# A nanobody on the helical face of a RelE/StbE toxin

The surface this nanobody covered was mostly helical, with many acidic side chains and hydrophobic patches between them. It belonged to an addiction module toxin of the RelE/StbE family.

Target sequence: MMELHWTTHAIQDREAIYDYIEANNPSAALALDELFAEKAARLINQPSLGRPGRVPGTREWVAHQNYILVYDVVGRSVRMLRILHAARQWPP

Starting nanobody: EVQLVESGGGLVQPGGSLRLSCAASGFAFSNHSMSWVRQAPGKGLEWIGRIRFNGRTKYNPSLKSLVTISRDNSKNTLYLQMNSLRAEDTATYYCARSKIPSTNSNTVTASDLKYWGQGTTVTVSS

Modelled complex:
């Protein structure tokens, strides 16, 4: 069974998104954060759900209307690398 | 299958303290937000608070001074510490895995909870 890991940058993204939304809609912030956790967990069993990412070796999954999960698969680990707003440029 | 099992309820005197536990299994506990809710006899469900995957908490403002939520991800266990208990804190206490609408309402419905346990009863009586 594959393992799921969240990198420091992915955790920072997760918190930044949460804080941004919570300022005006705490319910939506929590619901979205839980969605990210649920979607990431699905990658344990279906790591090919994302498409090849803009950075070689990564994959991107449009798991929400406005957010993209960026991850890679190294050995038996799915590593969450970033959560990007769909319009945001990355890498900078 | 997701399972949540509350424990630690019982009879306590007014002003007393109690710690409830919630043993979680069947999901990646360390990745998810967890909540405590309660239901007093004849009342609706009341949100107590939640704790996010990283330990950040938010509490029902009317209960904030009485409660502390913590988690031990290595043991898949959620905790609720309650202090300075009052008769109105008599209720059945439930832990839940989130999909809680946090509209600042102190009232939630069963449909707001994706997964929740069978509860543990706390009675505050002199």
């Amino acid at each position: 069974m594959m393992e799921l890991h969240w990198t420091t940058h992915a955790i920072q993204d997760r918190e930044a998104i949460y804080d941004y939304i919570e300022a005006n809609n705490p319910s939506a912030a929590l619901a979205l954060d839980e969605l990210f956790a649920e979607k990431a967990a699905r990658l344990i069993n279906q790591p090919s759900l994302g498409r090849p990412g803009r950075v070689p070796g990564t994959r991107e999954w449009v798991a929400h209307q406005n957010y993209i999960l960026v991850y890679d698969v190294v050995g038996r680990s799915v590593r969450m690398l970033r959560i990007l707003h769909a319009a945001r440029q990355w890498p900078p | 299958e997701v399972q949540l099992v509350e424990s630690g309820g019982g009879l306590v005197q007014p002003g007393g303290s109690l710690r409830l536990s919630c043993a979680a299994s069947g999901f990646a506990f360390s990745n998810h937000s967890m909540s405590w809710v309660r239901q007093a006899p004849g009342k609706g469900l009341e949100w107590i608070g939640r704790i996010r995957f990283n330990g950040r908490t938010k509490y029902n403002p009317s209960l904030k001074s009485l409660v502390t939520i913590s988690r031990d991800n290595s043991k898949n266990t959620l905790y609720l510490q309650m202090n300075s208990l009052r008769a109105e804190d008599t209720a059945t206490y439930y832990c839940a895995r989130s999909k809680i609408p946090s509209t600042n309402s102190n009232t939630v419905t069963a449909s707001d909870l994706k997964y929740w346990g069978q509860g543990t009863t706390v009675t505050v009586s002199s």

Every structure and outcome here was computed, and none was checked by experiment. Each step altered the parent sequence, meaning the best design up to that point, and all changes were in the binder.

## The CDR2 loop and the acidic patches

Relative to the starting sequence, N54T+I100M made the predicted interaction stronger. In CDR2, threonine kept the hydrogen bond to target E15 and also packed against it. In CDR3, isoleucine had only grazed target L30, whereas the longer methionine lay against both P26 and L30. Either gain could have helped, and both changes were carried forward.

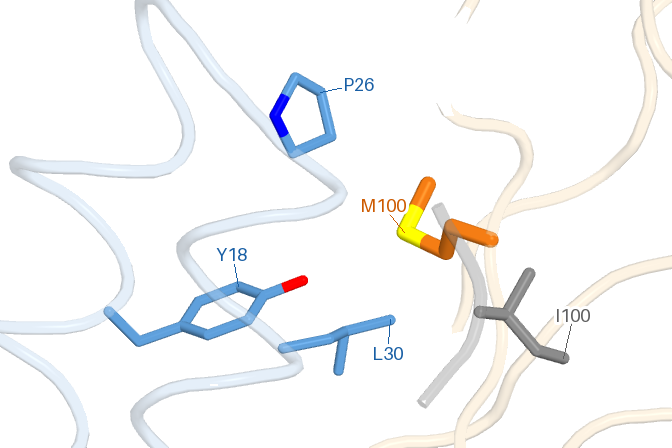
I100M near target Y18, P26 and L30, with the old binder laid onto the new pose (old side chain gray, new one orange, target residues blue). The close-ups each come from a single predicted structure, whose polar contacts are dashed; some don't hold up in repeat predictions, and the text doesn't count them.

F53Q+R97H was likely a setback. The binder's F53 had rested on target I11 and R14, while R97 in CDR3 had formed salt bridges with target E34 and E38. Both replacements made only glancing contact. Glutamine lacks a broad aromatic face and histidine is short and mostly uncharged, so either could explain the decline.

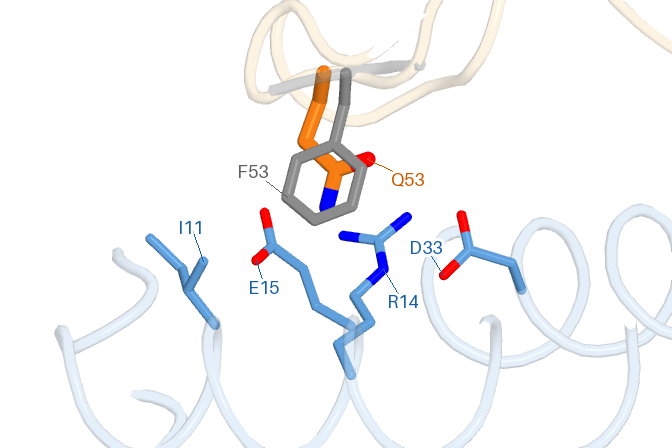
F53Q beside target I11, R14, E15 and D33.

Compared with the parent sequence, F53P+R56Q was predicted to reduce affinity sharply. No reliable pose emerged, leaving only the old contacts as evidence. The step removed the aromatic ring again, along with the CDR2 charge that had paired with target E15 and D19.

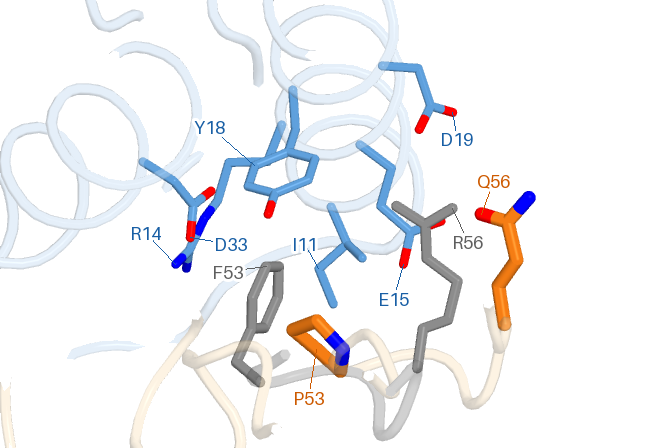
F53P+R56Q with target I11, R14, E15, Y18, D19 and D33.

F53R+R97K was expected to weaken binding greatly, and it too could not be placed with confidence. Lysine kept the charge at binder position 97, though with less reach. Arginine at 53 would have put a positive charge beside target R14, a plausible source of repulsion.

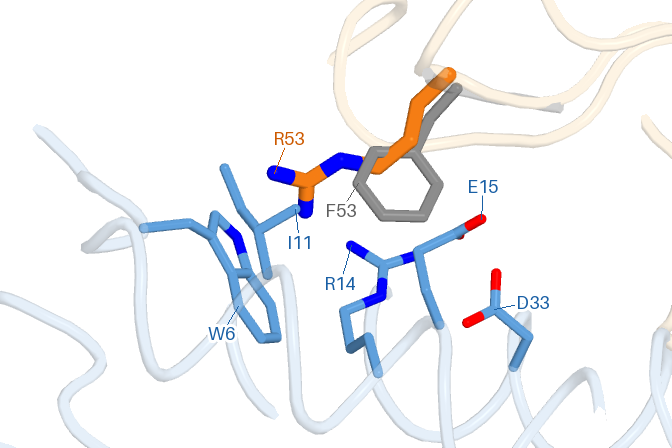
F53R laid onto the parent's pose, near target W6, I11, R14, E15 and D33.

## Where CDR1 and CDR3 met the helices

A step across all three binder loops, N31G+H32Y+T54N+S98Y, severely weakened predicted binding. In the parent, the backbone of binder N31 had bonded to target R14, and binder H32 had bonded to E34 and leaned on A37. Binder T54 had met target E15, while S98 skimmed target L30. With no dependable pose, the loss could not be traced to any one change.

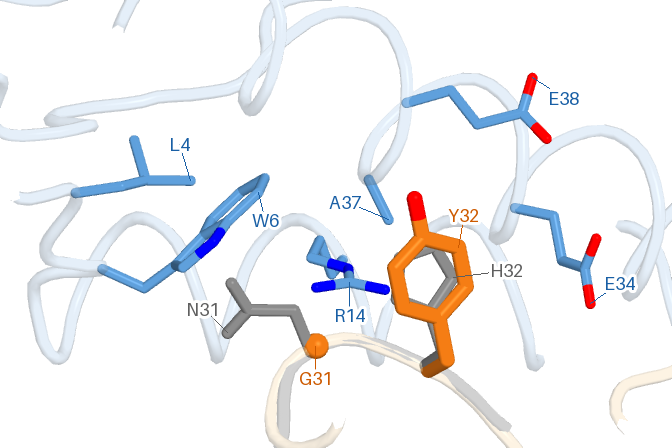
H32Y and N31G among target L4, W6, R14, E34, A37 and E38.

With N31T+K99Q introduced, modelled affinity fell steeply. Threonine kept the backbone hydrogen bond to target R14, and glutamine, like lysine before it, hardly met target L30. Binder H32 lost its hydrogen bond to target E34, and a positive charge left the binder, but the contacts did not fully explain so large a drop.

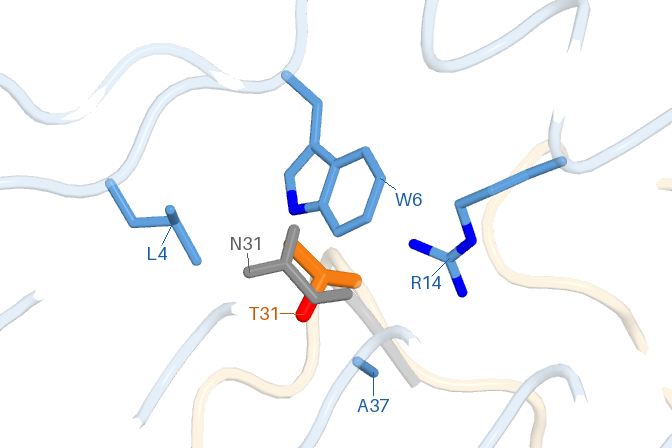
N31T beside target L4, W6, R14 and A37.

## Around target I11 and L30

Relative to the parent sequence, T54R+L113F made the computed interaction much stronger. Arginine gave up threonine's hydrogen bond to target E15 but lay along both I11 and E15, a reminder that its long stem can serve as a packing surface. In CDR3, phenylalanine reached target L30, where leucine had made no lasting contact.

The pose also shifted. Binder N31 gained hydrogen bonds to target W6 and R14 and packing against A37, while binder M100 left target P26. The benefit may have come from either side chain or from the new seating. Both changes were kept.

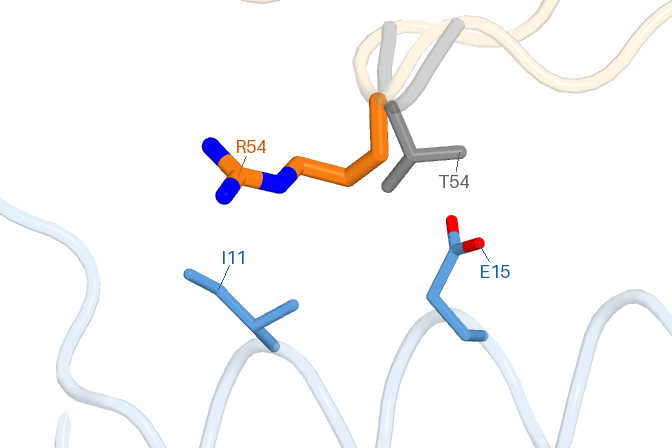
T54R next to target I11 and E15.

S98Y+S105P, both in CDR3, was likely a major setback. The small S98 had fitted against target L30 and E34, but tyrosine retained only L30. Proline reduced an already faint contact with target N25, P26 and S27 to P26 alone. Binder N31 also lost its three new contacts, suggesting that the disturbance spread to CDR1.

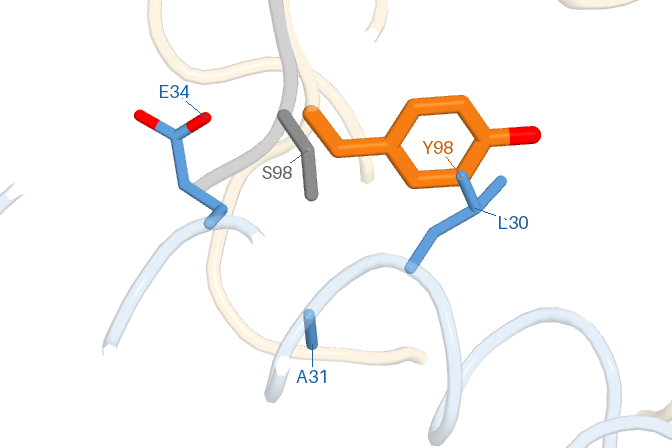
S98Y near target L30, A31 and E34.

H32Y+S98F was predicted to leave affinity far below that of the parent sequence. Tyrosine packed against target E34, A37 and E38 but lacked histidine's hydrogen bond to E34. Phenylalanine kept target L30 and traded E34 for S27 and A31, and binder N31 shed the same three contacts. A ring at position 98 may have been too bulky for this fit.

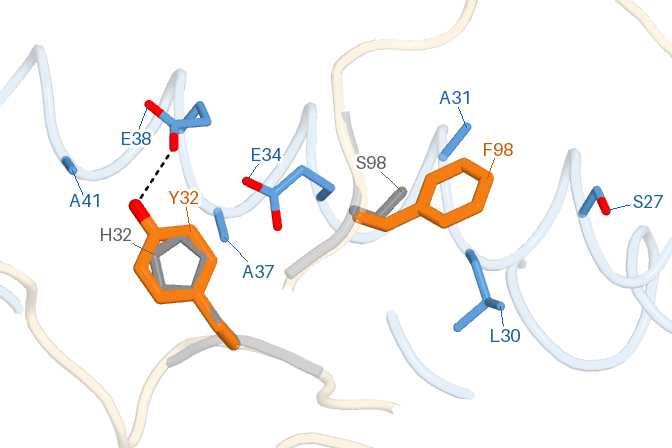
H32Y+S98F with target S27, L30, A31, E34, A37, E38 and A41.

## The turn around target N25

S105P+N106L was expected to weaken binding substantially. These two polar CDR3 residues had brushed the target from N24 to S27, and neither replacement held any steady contact. Binder N31 again lost those three contacts. Since little direct contact was at stake, an altered loop shape was one possible cause.

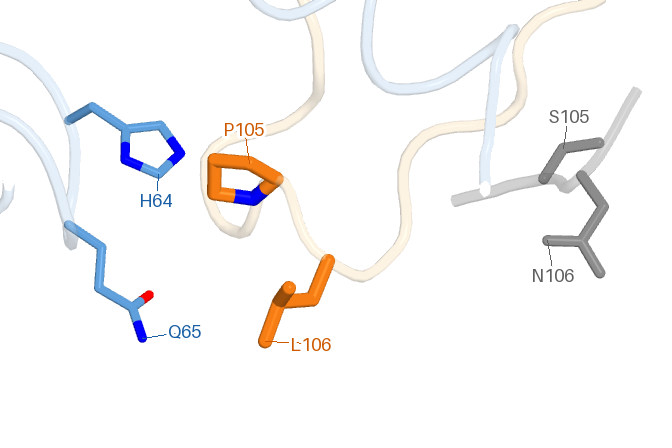
S105P+N106L with target H64 and Q65, the old binder laid onto the new pose.

Another CDR3 pair in the binder, P101G+N106H, strengthened predicted binding. Histidine formed a hydrogen bond to the backbone of target N24, which asparagine had scarcely reached. Glycine, like proline, only skirted target A31, though it may have let the loop relax. Both changes joined the parent sequence, even though binder N31 lost a hydrogen bond to target R14 and its packing against A37.

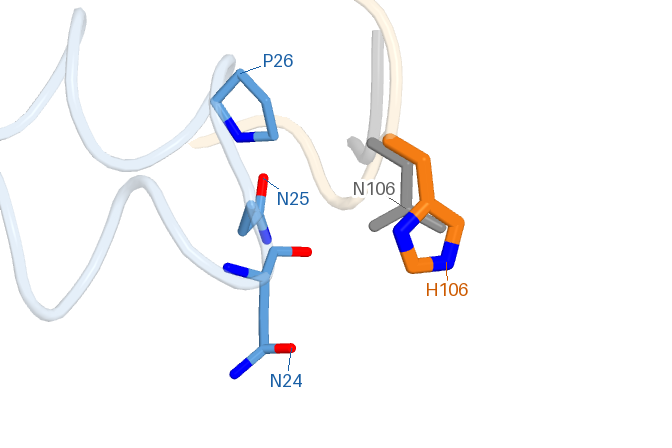
N106H beside target N24, N25 and P26.

## The patches at target I11 and L35

With F53Y+M100I introduced, computed affinity fell. Isoleucine kept methionine's contacts, by then target E34, L35 and E38. Tyrosine stayed against target R14 but lost I11, hinting that its added hydroxyl suited this partly hydrophobic spot poorly.

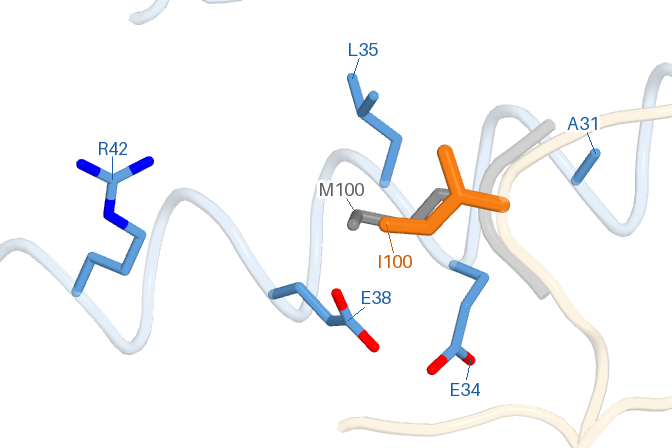
M100I among target A31, E34, L35, E38 and R42.

Relative to the parent sequence, R54H+S98D+N104V+S105D made the predicted interaction far weaker, and no trustworthy pose remained. Binder R54 had covered target I11 and E15, S98 had sat against target L30 and E34, and the other two had lightly touched the turn at target N25. Adding two aspartates near an acidic face may have caused repulsion, although no change was tested alone.

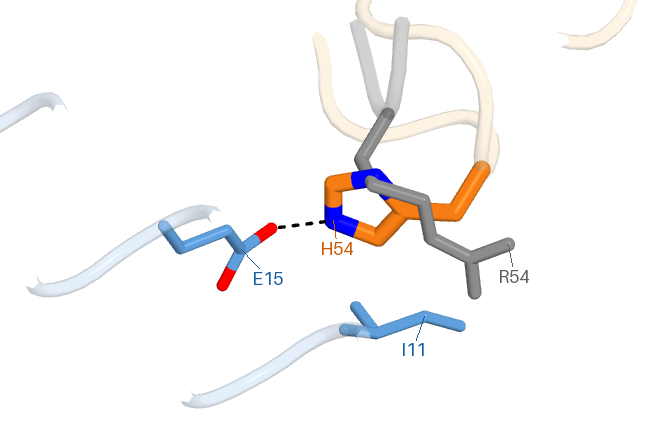
R54H next to target I11 and E15.

M100I+H106N was likely a wash. Isoleucine held target L35 and E38 but not E34, and asparagine gave up the bond to target N24. A new backbone hydrogen bond from binder S105 to target N25 may have compensated. The parent sequence stayed, and the result cast further suspicion on F53Y in its earlier pairing with M100I.

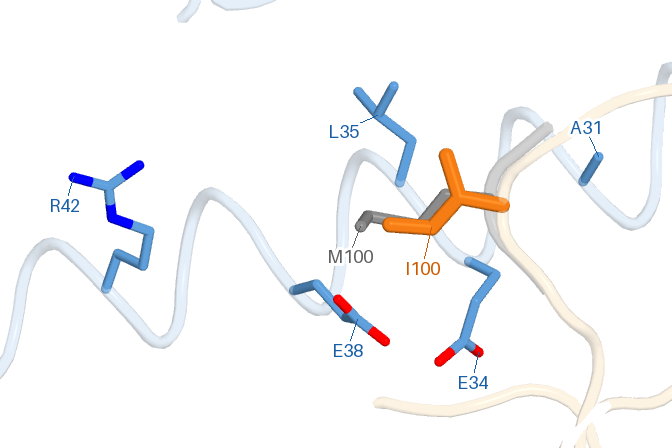
M100I with target A31, E34, L35, E38 and R42.

## Target E34, E38 and their surroundings

Compared with the parent sequence, R97N+S105A was predicted to reduce affinity greatly. Neither new residue kept a steady contact. Serine had offered only a light touch, but arginine had supplied salt bridges to target E34 and E38, making its loss the likelier cause. The pose moved as well, rearranging the contacts of binder S33 and R52 and ending the packing of binder R50 against target Y18.

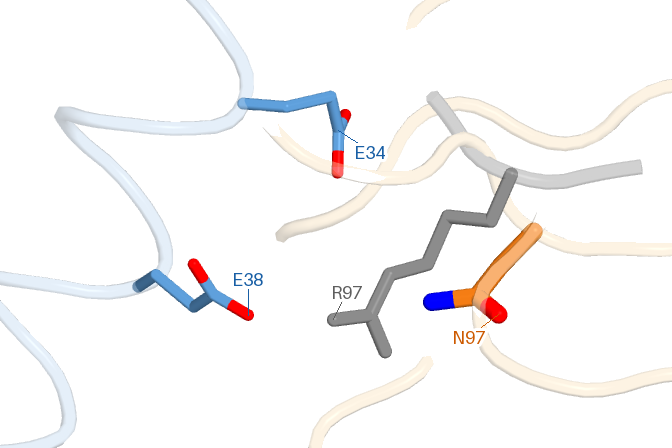
R97N beside target E34 and E38.

A28I+H32Y+M100I+V108I was expected to improve binding. In CDR1, I28 reached target L4, where alanine had had no stable partner. Binder Y32 lay across target E34, A37 and E38, with a hydrogen bond to E38 replacing histidine's bond to E34. Binder N31 regained its lost contacts with target R14 and A37 and added a bond to the A37 backbone.

In CDR3, I100 retained only target L35, and I108 covered target P26 and L30 as valine had. Binder R50 lost its packing against L30. The new contacts thus pointed to CDR1, without singling out one change. H32Y had previously appeared only alongside an aromatic residue at 98, which may explain its poorer showing then. All four changes were kept.

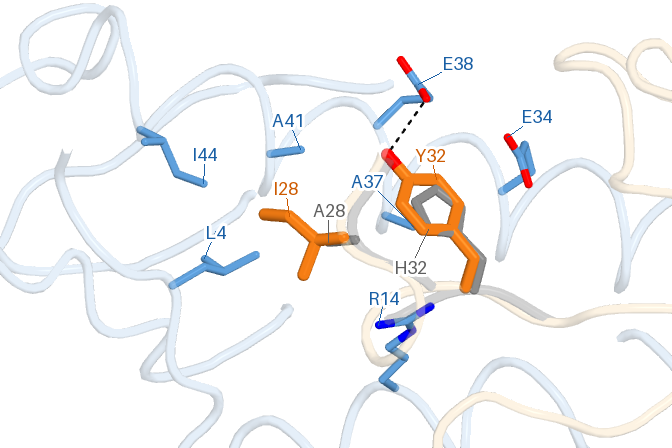
H32Y and A28I near target L4, R14, E34, A37, E38, A41 and I44.

A charge swap in the binder's CDR3, R97E+D112R, drastically weakened predicted binding and yielded no credible pose. Glutamate would have faced target E34 and E38, probably turning attraction into repulsion. The step also removed the aspartate that had hydrogen-bonded to target S27.

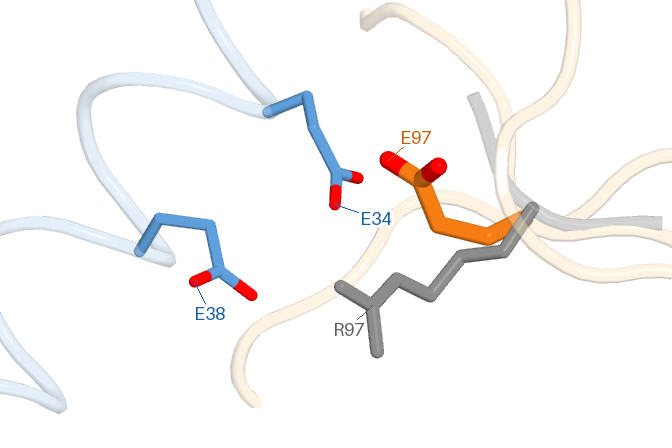
R97E laid onto the parent's pose, beside target E34 and E38.

## The whole interface

The best design differed from the start by A28I+H32Y+N54R+P101G+N106H+V108I+L113F, with position 100 back at isoleucine. It was predicted to bind far better than the start, through a confidently modelled interface.

Final nanobody: EVQLVESGGGLVQPGGSLRLSCAASGFIFSNYSMSWVRQAPGKGLEWIGRIRFRGRTKYNPSLKSLVTISRDNSKNTLYLQMNSLRAEDTATYYCARSKIGSTNSHTITASDFKYWGQGTTVTVSS

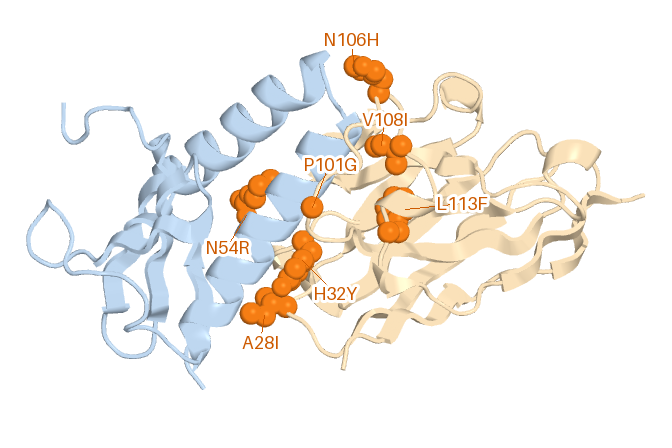
The final complex, with the target pale blue, the binder pale orange and side chains that differ from the start as orange spheres.

The predictions favored a binder that met this target's acids with arginines: R50 at target E22, R52 at E15 and D19, R56 at D19, and R97 at E34 and E38. Around those salt bridges they favored long or hydrophobic side chains, with binder F53 and R54 on target I11, I108 and F113 on target L30, and I28 on target L4. Either methionine or isoleucine served at binder position 100.

Hydrogen bonds completed the preferred interface, from binder N31 to target W6, R14 and A37, from binder Y32 to target E38, and from CDR3 to the turn around target N25.

The predictions went against every variant that replaced binder N31, F53 or R97, put a ring or an acid in place of the small S98, or altered S105. Those changes always came with others, so they are best read as cautions about positions whose individual effects remained untested.